The target is the acyl carrier protein of Desulfovibrio.

Target sequence: MKSLTHAAALEAVKAIVADIFECDPASLHETTRLMTDLPCESVDLLEISIRLGQACHIAVDDETAFLRSVRLWAADGPQALAAACPHLPEARREEIRLQVSASPALSPLSLGDLAHYATYAAAQG

Starting nanobody, numbered sequentially along its chain: QVQLVESGGGLVQAGGSLRLSCAASGFTVSSRRMAWYRQAPGKQRELVAAIGHLGLTQYADFVKGRFTISRGNAKNTVYLQMNSLSVEDTAVYYCATFNKGAPPGAKLYWGQGTQVTVSS

The predicted pose of the binder on its target:
């Protein structure tokens, strides 16, 4: 039985991201946007996926974890976003919908979103 | 102090090959994501290839299997093997890594660059 709190998941995410991007974990927050606040490339996402899976003992589905189709999900409406992102609280999904509408070219993905994914995935397993 | 020195550029005929080198000091190349970017006149820098901590690689779509990024850990050096070069590959090529200790929003540190010129 795997049990993973949001706080523990967030600390794991912050440690991984800080190591990859060579920054101070204390400078990273729940609301830090991985794709817009850091110089993230796809190889970095692959490494985050592998390390998060190992650290939290979960299988990482990159499509869901990294919100790869979030623009399509948000465009299809709140029900489509909820179905694609069961790991996210309703308030966060609504915030994402608004963020995508306001800045369609920018990813809304936050470190908190990854932490929610890890917690959700750990509970499934 | 982080330092990156690119070399291996030059003039080459279309269809030819070059191997670029990026000698690093102040850190171990296997401990960070390393990347090659390029900048042609009048264009923005664009990613060419990257290699991460675990050896996973990424290539820009325009590479089309012609380039290979690798690390020589014993020499603390990152390489870009470039084959089947065309005139569109003419650019200054930069080695890049993250600038340790940067405030929120880690920033890339760049070398001085090495010129690659492909003649038809």
């Amino acid at each position: 039985m795997k049990s993973l709190t949001h706080a523990a998941a967030l600390e794991a995410v912050k440690a991984i991201v800080a190591d990859i991007f060579e920054c101070d974990p204390a400078s990273l927050h729940e609301t830090t946007r991985l794709m817009t606040d850091l110089p993230c490339e796809s190889v970095d996402l692959l490494e985050i996926s592998i390390r998060l899976g190992q650290a939290c003992h979960i299988a990482v589905d990159d499509e869901t974890a990294f919100l790869r189709s979030v623009r399509l999900w948000a465009a299809d409406g709140p029900q489509a976003l909820a179905a694609a992102c069961p790991h996210l609280p309703e308030a966060r999904r609504e915030e994402i919908r608004l963020q995508v509408s306001a800045s369609p070219a920018l990813s809304p993905l936050s470190l908190g979103d990854l932490a929610h994914y890890a917690t959700y995935a750990a509970a499934q397993g | 102090q982080v330092q990156l020195v690119e070399s291996g550029g030059g003039l080459v005929q279309a269809g030819g090959s070059l191997r670029l080198s990026c000698a690093a000091s102040g850190f171990t190349v296997s401990s960070r994501r390393m990347a090659w970017y390029r900048q042609a006149p009048g264009k923005q820098r664009e990613l060419v290839a990257a290699i991460g901590h675990l050896g996973l690689t990424q290539y820009a779509d325009f590479v089309k299997g012609r380039f290979t990024i690798s690390r020589g850990n014993a020499k603390n050096t990152v390489y870009l093997q470039m084959n089947s070069l065309s005139v569109e590959d003419t650019a200054v090529y930069y080695c890049a890594t993250f600038n340790k200790g940067a405030p929120p929003g880690a920033k890339l540190y760049w070398g001085q660059g090495t010129q690659v010129t492909v003649s038809s």

Every structure and every effect on binding described here comes from computation, not from measurement.

The first step makes the edit K100D in the binder's CDR3, where the lysine only grazes target E22. The variant ranks far lower than the starting design, which remains the current lead. It yields no reliable bound model, but repulsion between the new carboxylate and E22 is a plausible cause.

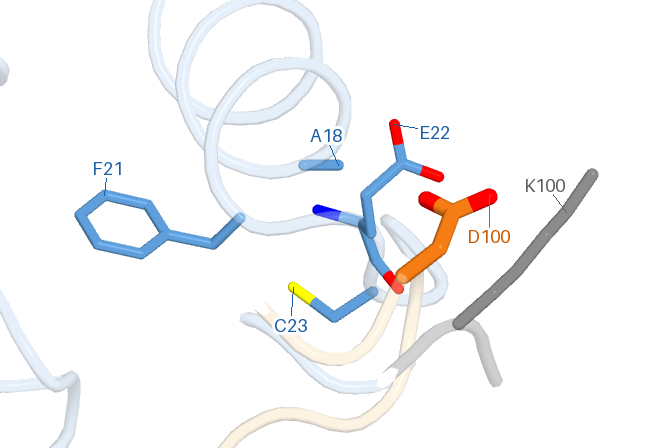
K100D overlaid on the earlier pose near target A18, F21, E22 and C23, with the old side chain gray, the new one orange and target residues blue. Each close-up shows one of several predicted models, with close polar atoms joined by dashes; the description keeps to bonds found in a majority of the models.

G52V adds a side chain to a CDR2 glycine in marginal contact with target V43 and E47. It is predicted to destabilize the complex. The valine's placement is uncertain, though its branched, nonpolar side chain may fit poorly so close to the target.

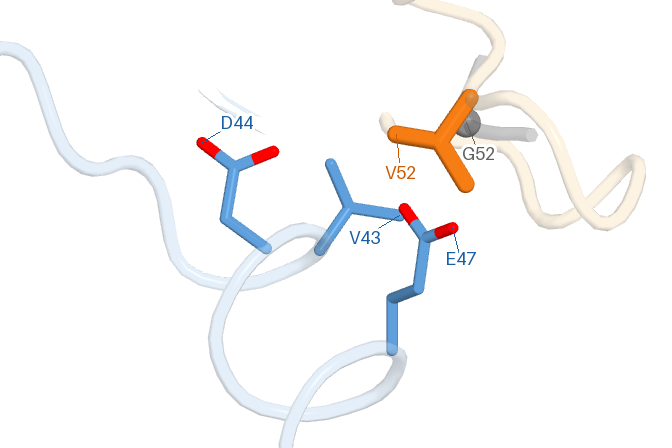
G52V beside target V43, D44 and E47.

In CDR3, F98L replaces a ring that rests against target I20, F21, E22 and P39. This variant scores below the current lead. Its contacts cannot be assigned with confidence; leucine probably covers this largely nonpolar patch less fully than a broad, flat ring.

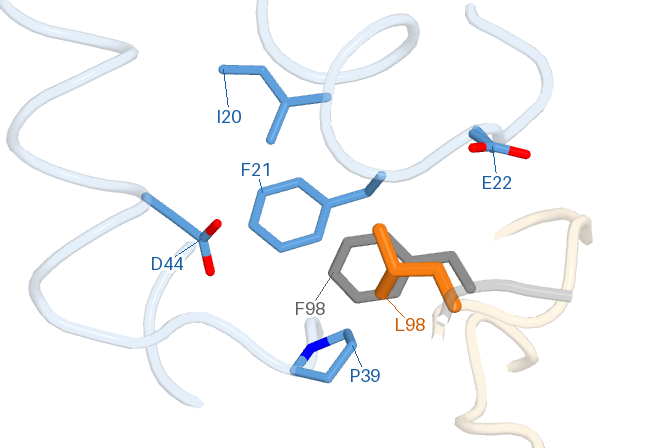
F98L with target I20, F21, E22 and P39.

The next step pairs R33D with L108I. In CDR1, R33 forms a salt bridge with target D44, hydrogen-bonds to the P39 backbone and lies against E41 and V43, while the binder's L108 in CDR3 merely brushes P39. The pair is predicted to destabilize the complex severely, and no dependable pose emerges. An acid facing D44 is the likelier cause, although the edits are not separated.

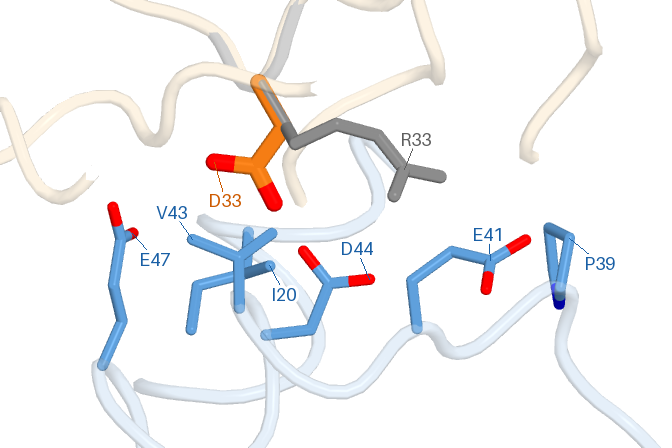
R33D overlaid on the earlier pose near target P39, E41, V43 and D44.

L54D alters a CDR2 leucine that packs against target E47 and I50 and hydrogen-bonds to E47 through its backbone. The result scores far below the current lead, with its binding geometry unresolved. Aspartate presumably gives up the nonpolar contact with I50 while repelling E47.

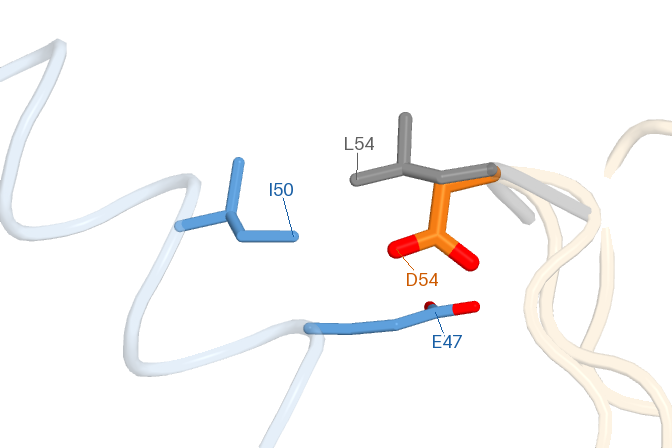
L54D overlaid on the earlier pose beside target E47 and I50.

S31N and F98V together change a CDR1 serine at the edge of target E22 and the CDR3 ring covering target I20, F21, E22 and P39. The variant ranks lower and cannot be placed reliably. Loss of the ring would fit the F98L result, but a contribution from S31N is possible.

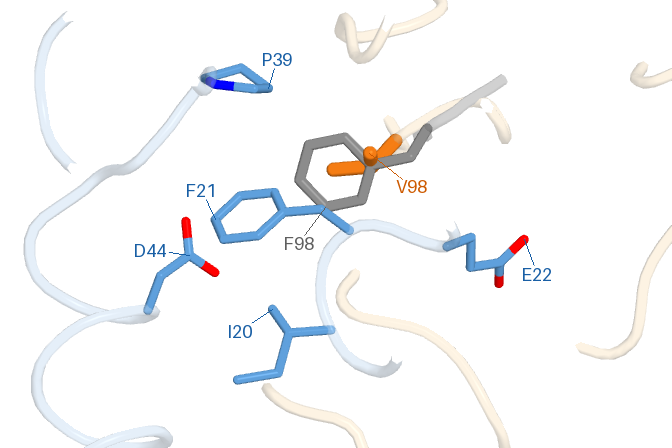
F98V with target I20, F21, E22 and P39.

R33Y replaces the arginine paired with target D44, and the accompanying L56I reshapes a CDR2 side chain lying on target L46 and I50. Together they rank far lower. No trustworthy pose shows why, but tyrosine cannot form the salt bridge, which may matter more than the exchange of leucine for its isomer.

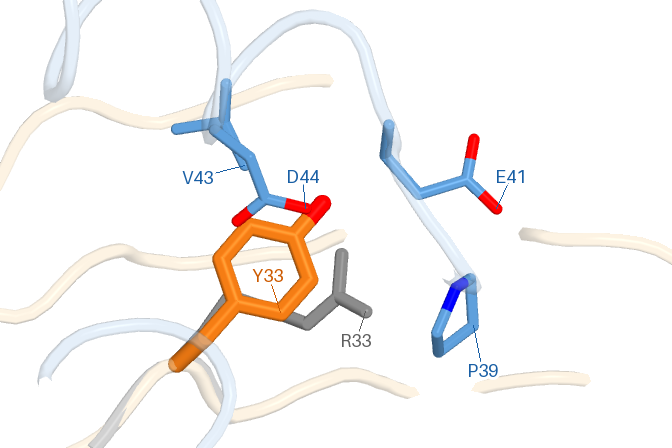
R33Y overlaid on the earlier pose near target P39, E41, V43 and D44.

R33L changes the same arginine, this time alongside G105S at a CDR3 position with no persistent target contact. The variant scores far below the current lead, and its pose is uncertain. Leucine offers nonpolar bulk without charge, so suspicion again falls on the lost pairing with target D44.

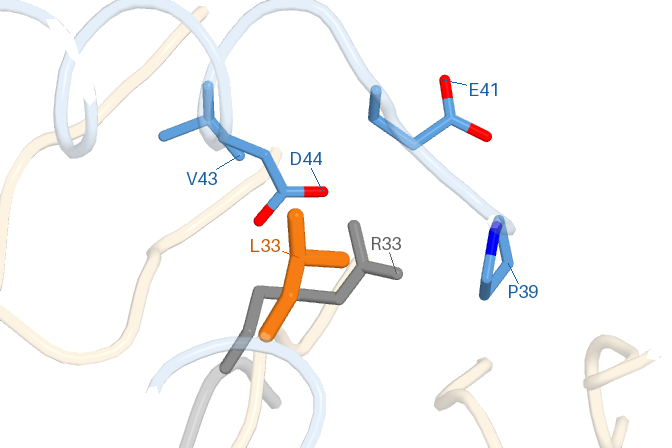
R33L with target P39, E41, V43 and D44.

H53K edits a CDR2 histidine that sits against target D19 and I20 and makes a backbone hydrogen bond to E47. It is predicted to stabilize the complex greatly, and the variant becomes the current lead. The lysine keeps that bond, adds one to the D19 backbone and forms salt bridges with target D19 and E22. Its reach and dependable positive charge probably suit these acids better than a mostly neutral histidine. Meanwhile, binder R32 loses its salt bridge to E22, and binder R33 its packing against target E41.

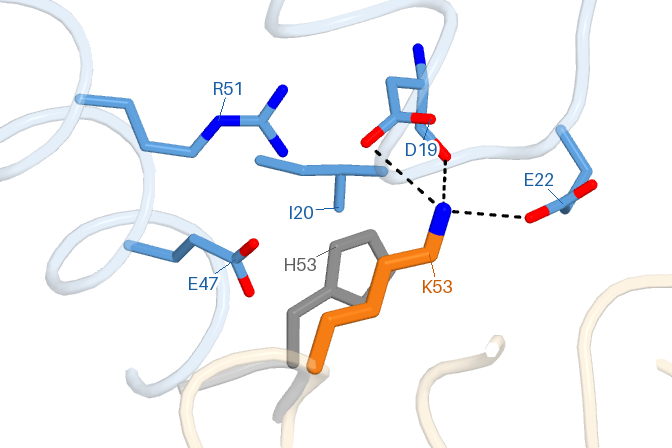
H53K among target D19, I20, E22 and E47.

With K53 carried forward, F98V and K100P change two CDR3 residues: the ring on target I20, F21, E22 and P39, and a lysine that now leans on E22. The combination ranks lower than the current lead. Valine retains F21 and E22 but no longer reaches I20 or P39, and proline hardly meets E22. The smaller footprint at position 98 fits the earlier replacements there, though either edit could contribute.

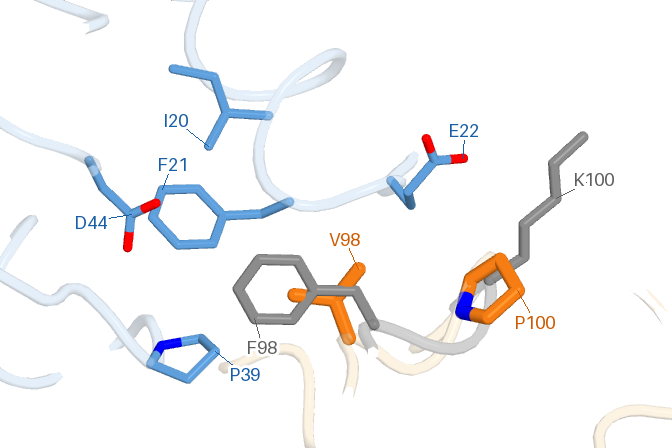
F98V and K100P with target I20, F21, E22 and P39.

S31T in CDR1 and G101I in CDR3 alter residues that skim target E22 and, for the glycine, C23. The ranking is essentially unchanged, and the edits are not kept. Both new side chains remain peripheral. Binder R32 regains its E22 salt bridge and K53 settles against target D19, perhaps offsetting the loss of hydrogen bonds from binder R33 and framework Y37 to target P39 and E41.

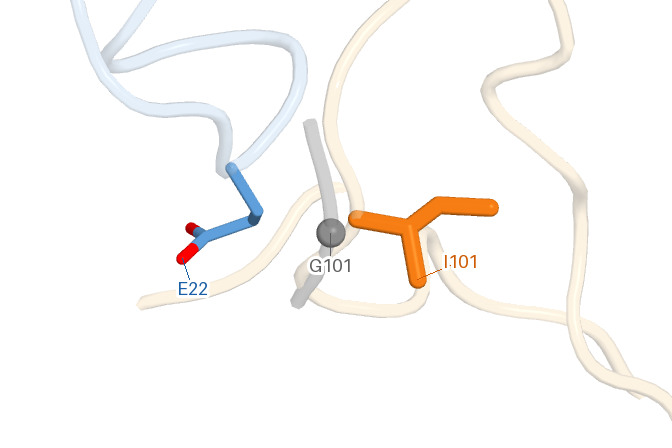
G101I near target E22.

N99L replaces a CDR3 asparagine in faint contact with target E22. It scores about level with the current lead, which stands. Leucine only grazes target F21 and E22, probably too lightly to matter. Again the binder's R32 salt bridge returns while its R33 and Y37 hydrogen bonds disappear.

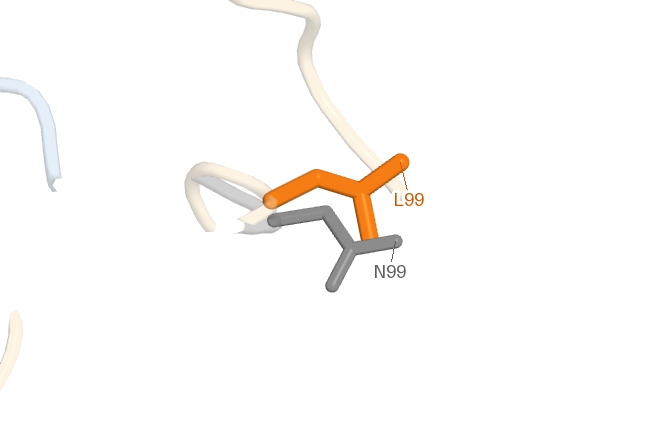
N99L, with no target residue close enough to draw.

G52S and T57I both lie in CDR2, where the glycine lightly touches target V43 and E47 and the threonine brushes V43. The variant scores above the current lead and replaces it, carrying both edits forward. S52 hydrogen-bonds to E47, whereas I57 stays marginal. Elsewhere, binder R32 recovers its salt bridge with target E22, K53 packs against target D19 and the L54 backbone bonds to E47, while R33 loses its bond to the target's P39 backbone. A small hydroxyl-bearing side chain may suit a site where valine did not, but the gain cannot be assigned to serine alone.

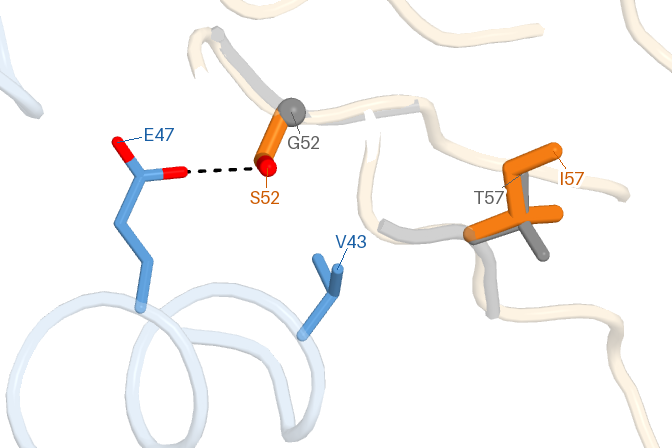
G52S and T57I beside target V43 and E47.

K53E reverses the charge that bridges target D19 and E22, while L56T shortens the leucine now resting on target L46, E47 and I50. These edits are predicted to destabilize the complex greatly, leaving no reliable pose. Repulsion among the acids is a likely reason, possibly compounded by reduced nonpolar packing.

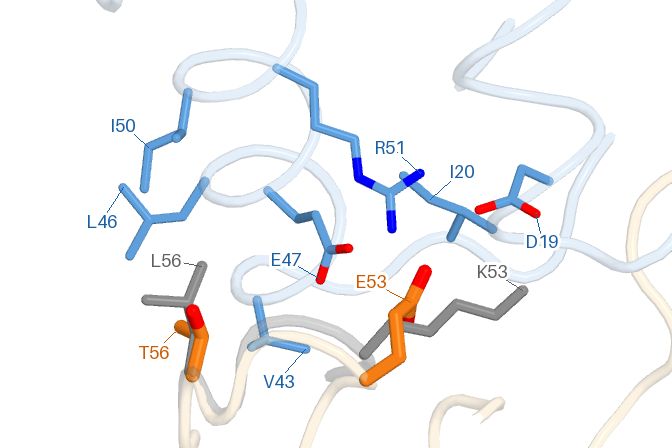
K53E and L56T overlaid on the earlier pose near target D19, L46, E47 and I50.

R33V is made alone, at an arginine whose remaining contact is the salt bridge with target D44. The variant ranks far lower, and its contacts are uncertain. This isolates position 33 and supports the inference that its charge pairing also mattered in the earlier double edits.

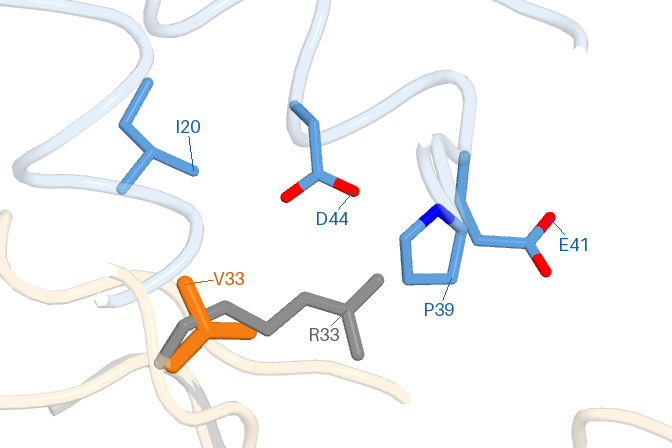
R33V overlaid on the earlier pose near target I20, P39, E41 and D44.

K53H restores histidine in place of the lysine paired with target D19 and E22. With it comes Q58I, at a CDR2 glutamine that packs against target S42 and V43 and hydrogen-bonds to both backbones and the S42 side chain. The pair scores far below the current lead and gives no dependable model. Undoing H53K could explain much of this, so the cost of losing the glutamine's hydrogen bonds remains unknown.

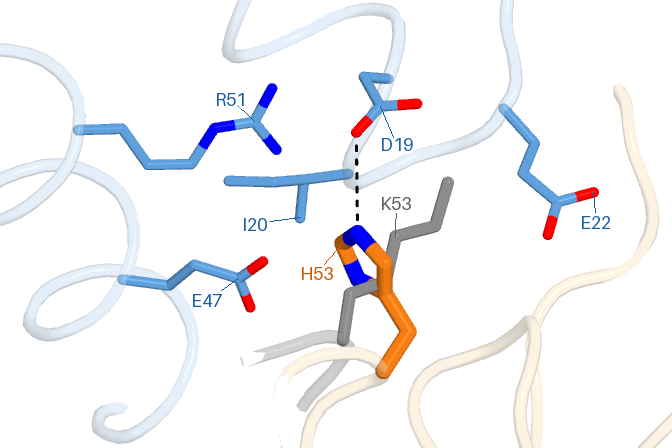
K53H among target D19, I20, E22 and E47.

P104G replaces a CDR3 proline that just reaches target D37. Predicted stability is about the same, and the current lead is retained. The glycine instead skims target S27, and binder A106 gains packing against target F21 and P39, suggesting that the loop can shift with little net effect.

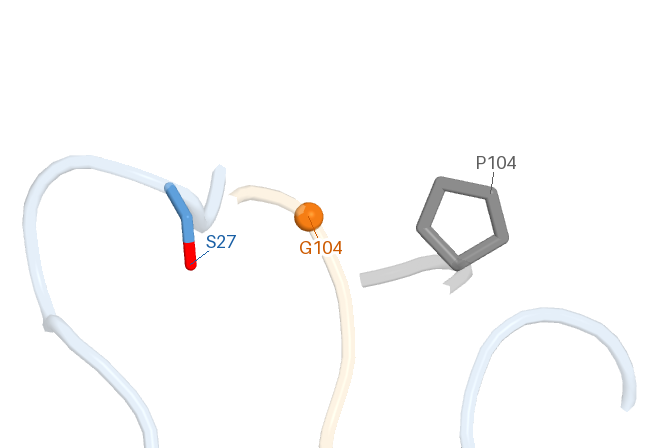
P104G near target S27, with the old binder overlaid on the new pose.

N99Q lengthens the CDR3 asparagine at the fringe of target E22. The variant ranks alongside the current lead and is not adopted. Glutamine barely meets target F21 and E22, and binder P103 gains contact with target S27. As with leucine, position 99 seems too peripheral to shift the outcome.

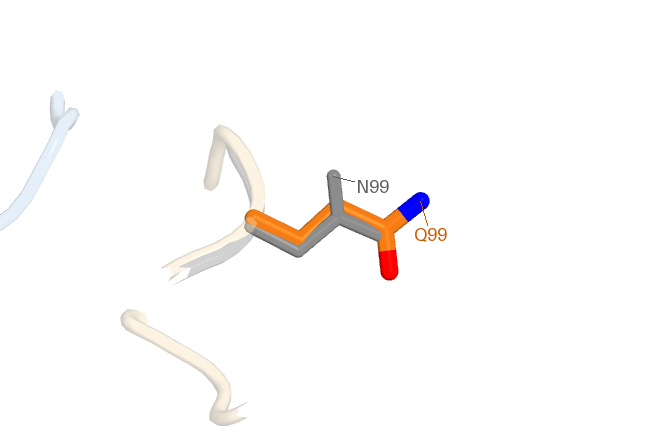
N99Q, with no target residue within drawing distance.

The best design overall carries G52S, H53K and T57I, ranks far higher than the start and has a confidently predicted interface.

Final sequence: QVQLVESGGGLVQAGGSLRLSCAASGFTVSSRRMAWYRQAPGKQRELVAAISKLGLIQYADFVKGRFTISRGNAKNTVYLQMNSLSVEDTAVYYCATFNKGAPPGAKLYWGQGTQVTVSS

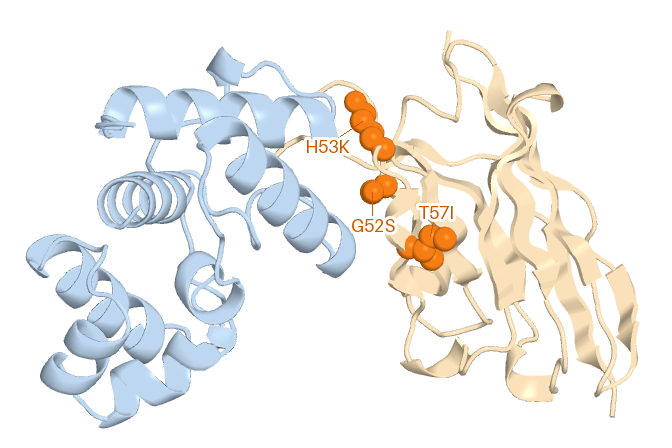
The final complex, with the target pale blue, the binder pale orange and side chains that differ from the start as orange spheres.

The predictions favor a binder that meets this target's acids with well-placed positive charges: arginine at 33 for target D44 and lysine at 53 for target D19 and E22, with binder R32 also pairing with E22. They favor an aromatic ring at 98 over target I20, F21 and P39, and nonpolar leucines at 54 and 56 against the helix bearing target I50. Serine at 52 and glutamine at 58 supply hydrogen bonds to target E47 and to S42 and V43, respectively, although the evidence for binder S52, L56 and Q58 comes only from paired edits. Binder positions 31, 99, 101 and 104 tolerate some change without benefit. The changes to avoid are acids at 33, 53, 54 or 100, neutral replacements for R33, valine at 52 and smaller aliphatic side chains in place of F98.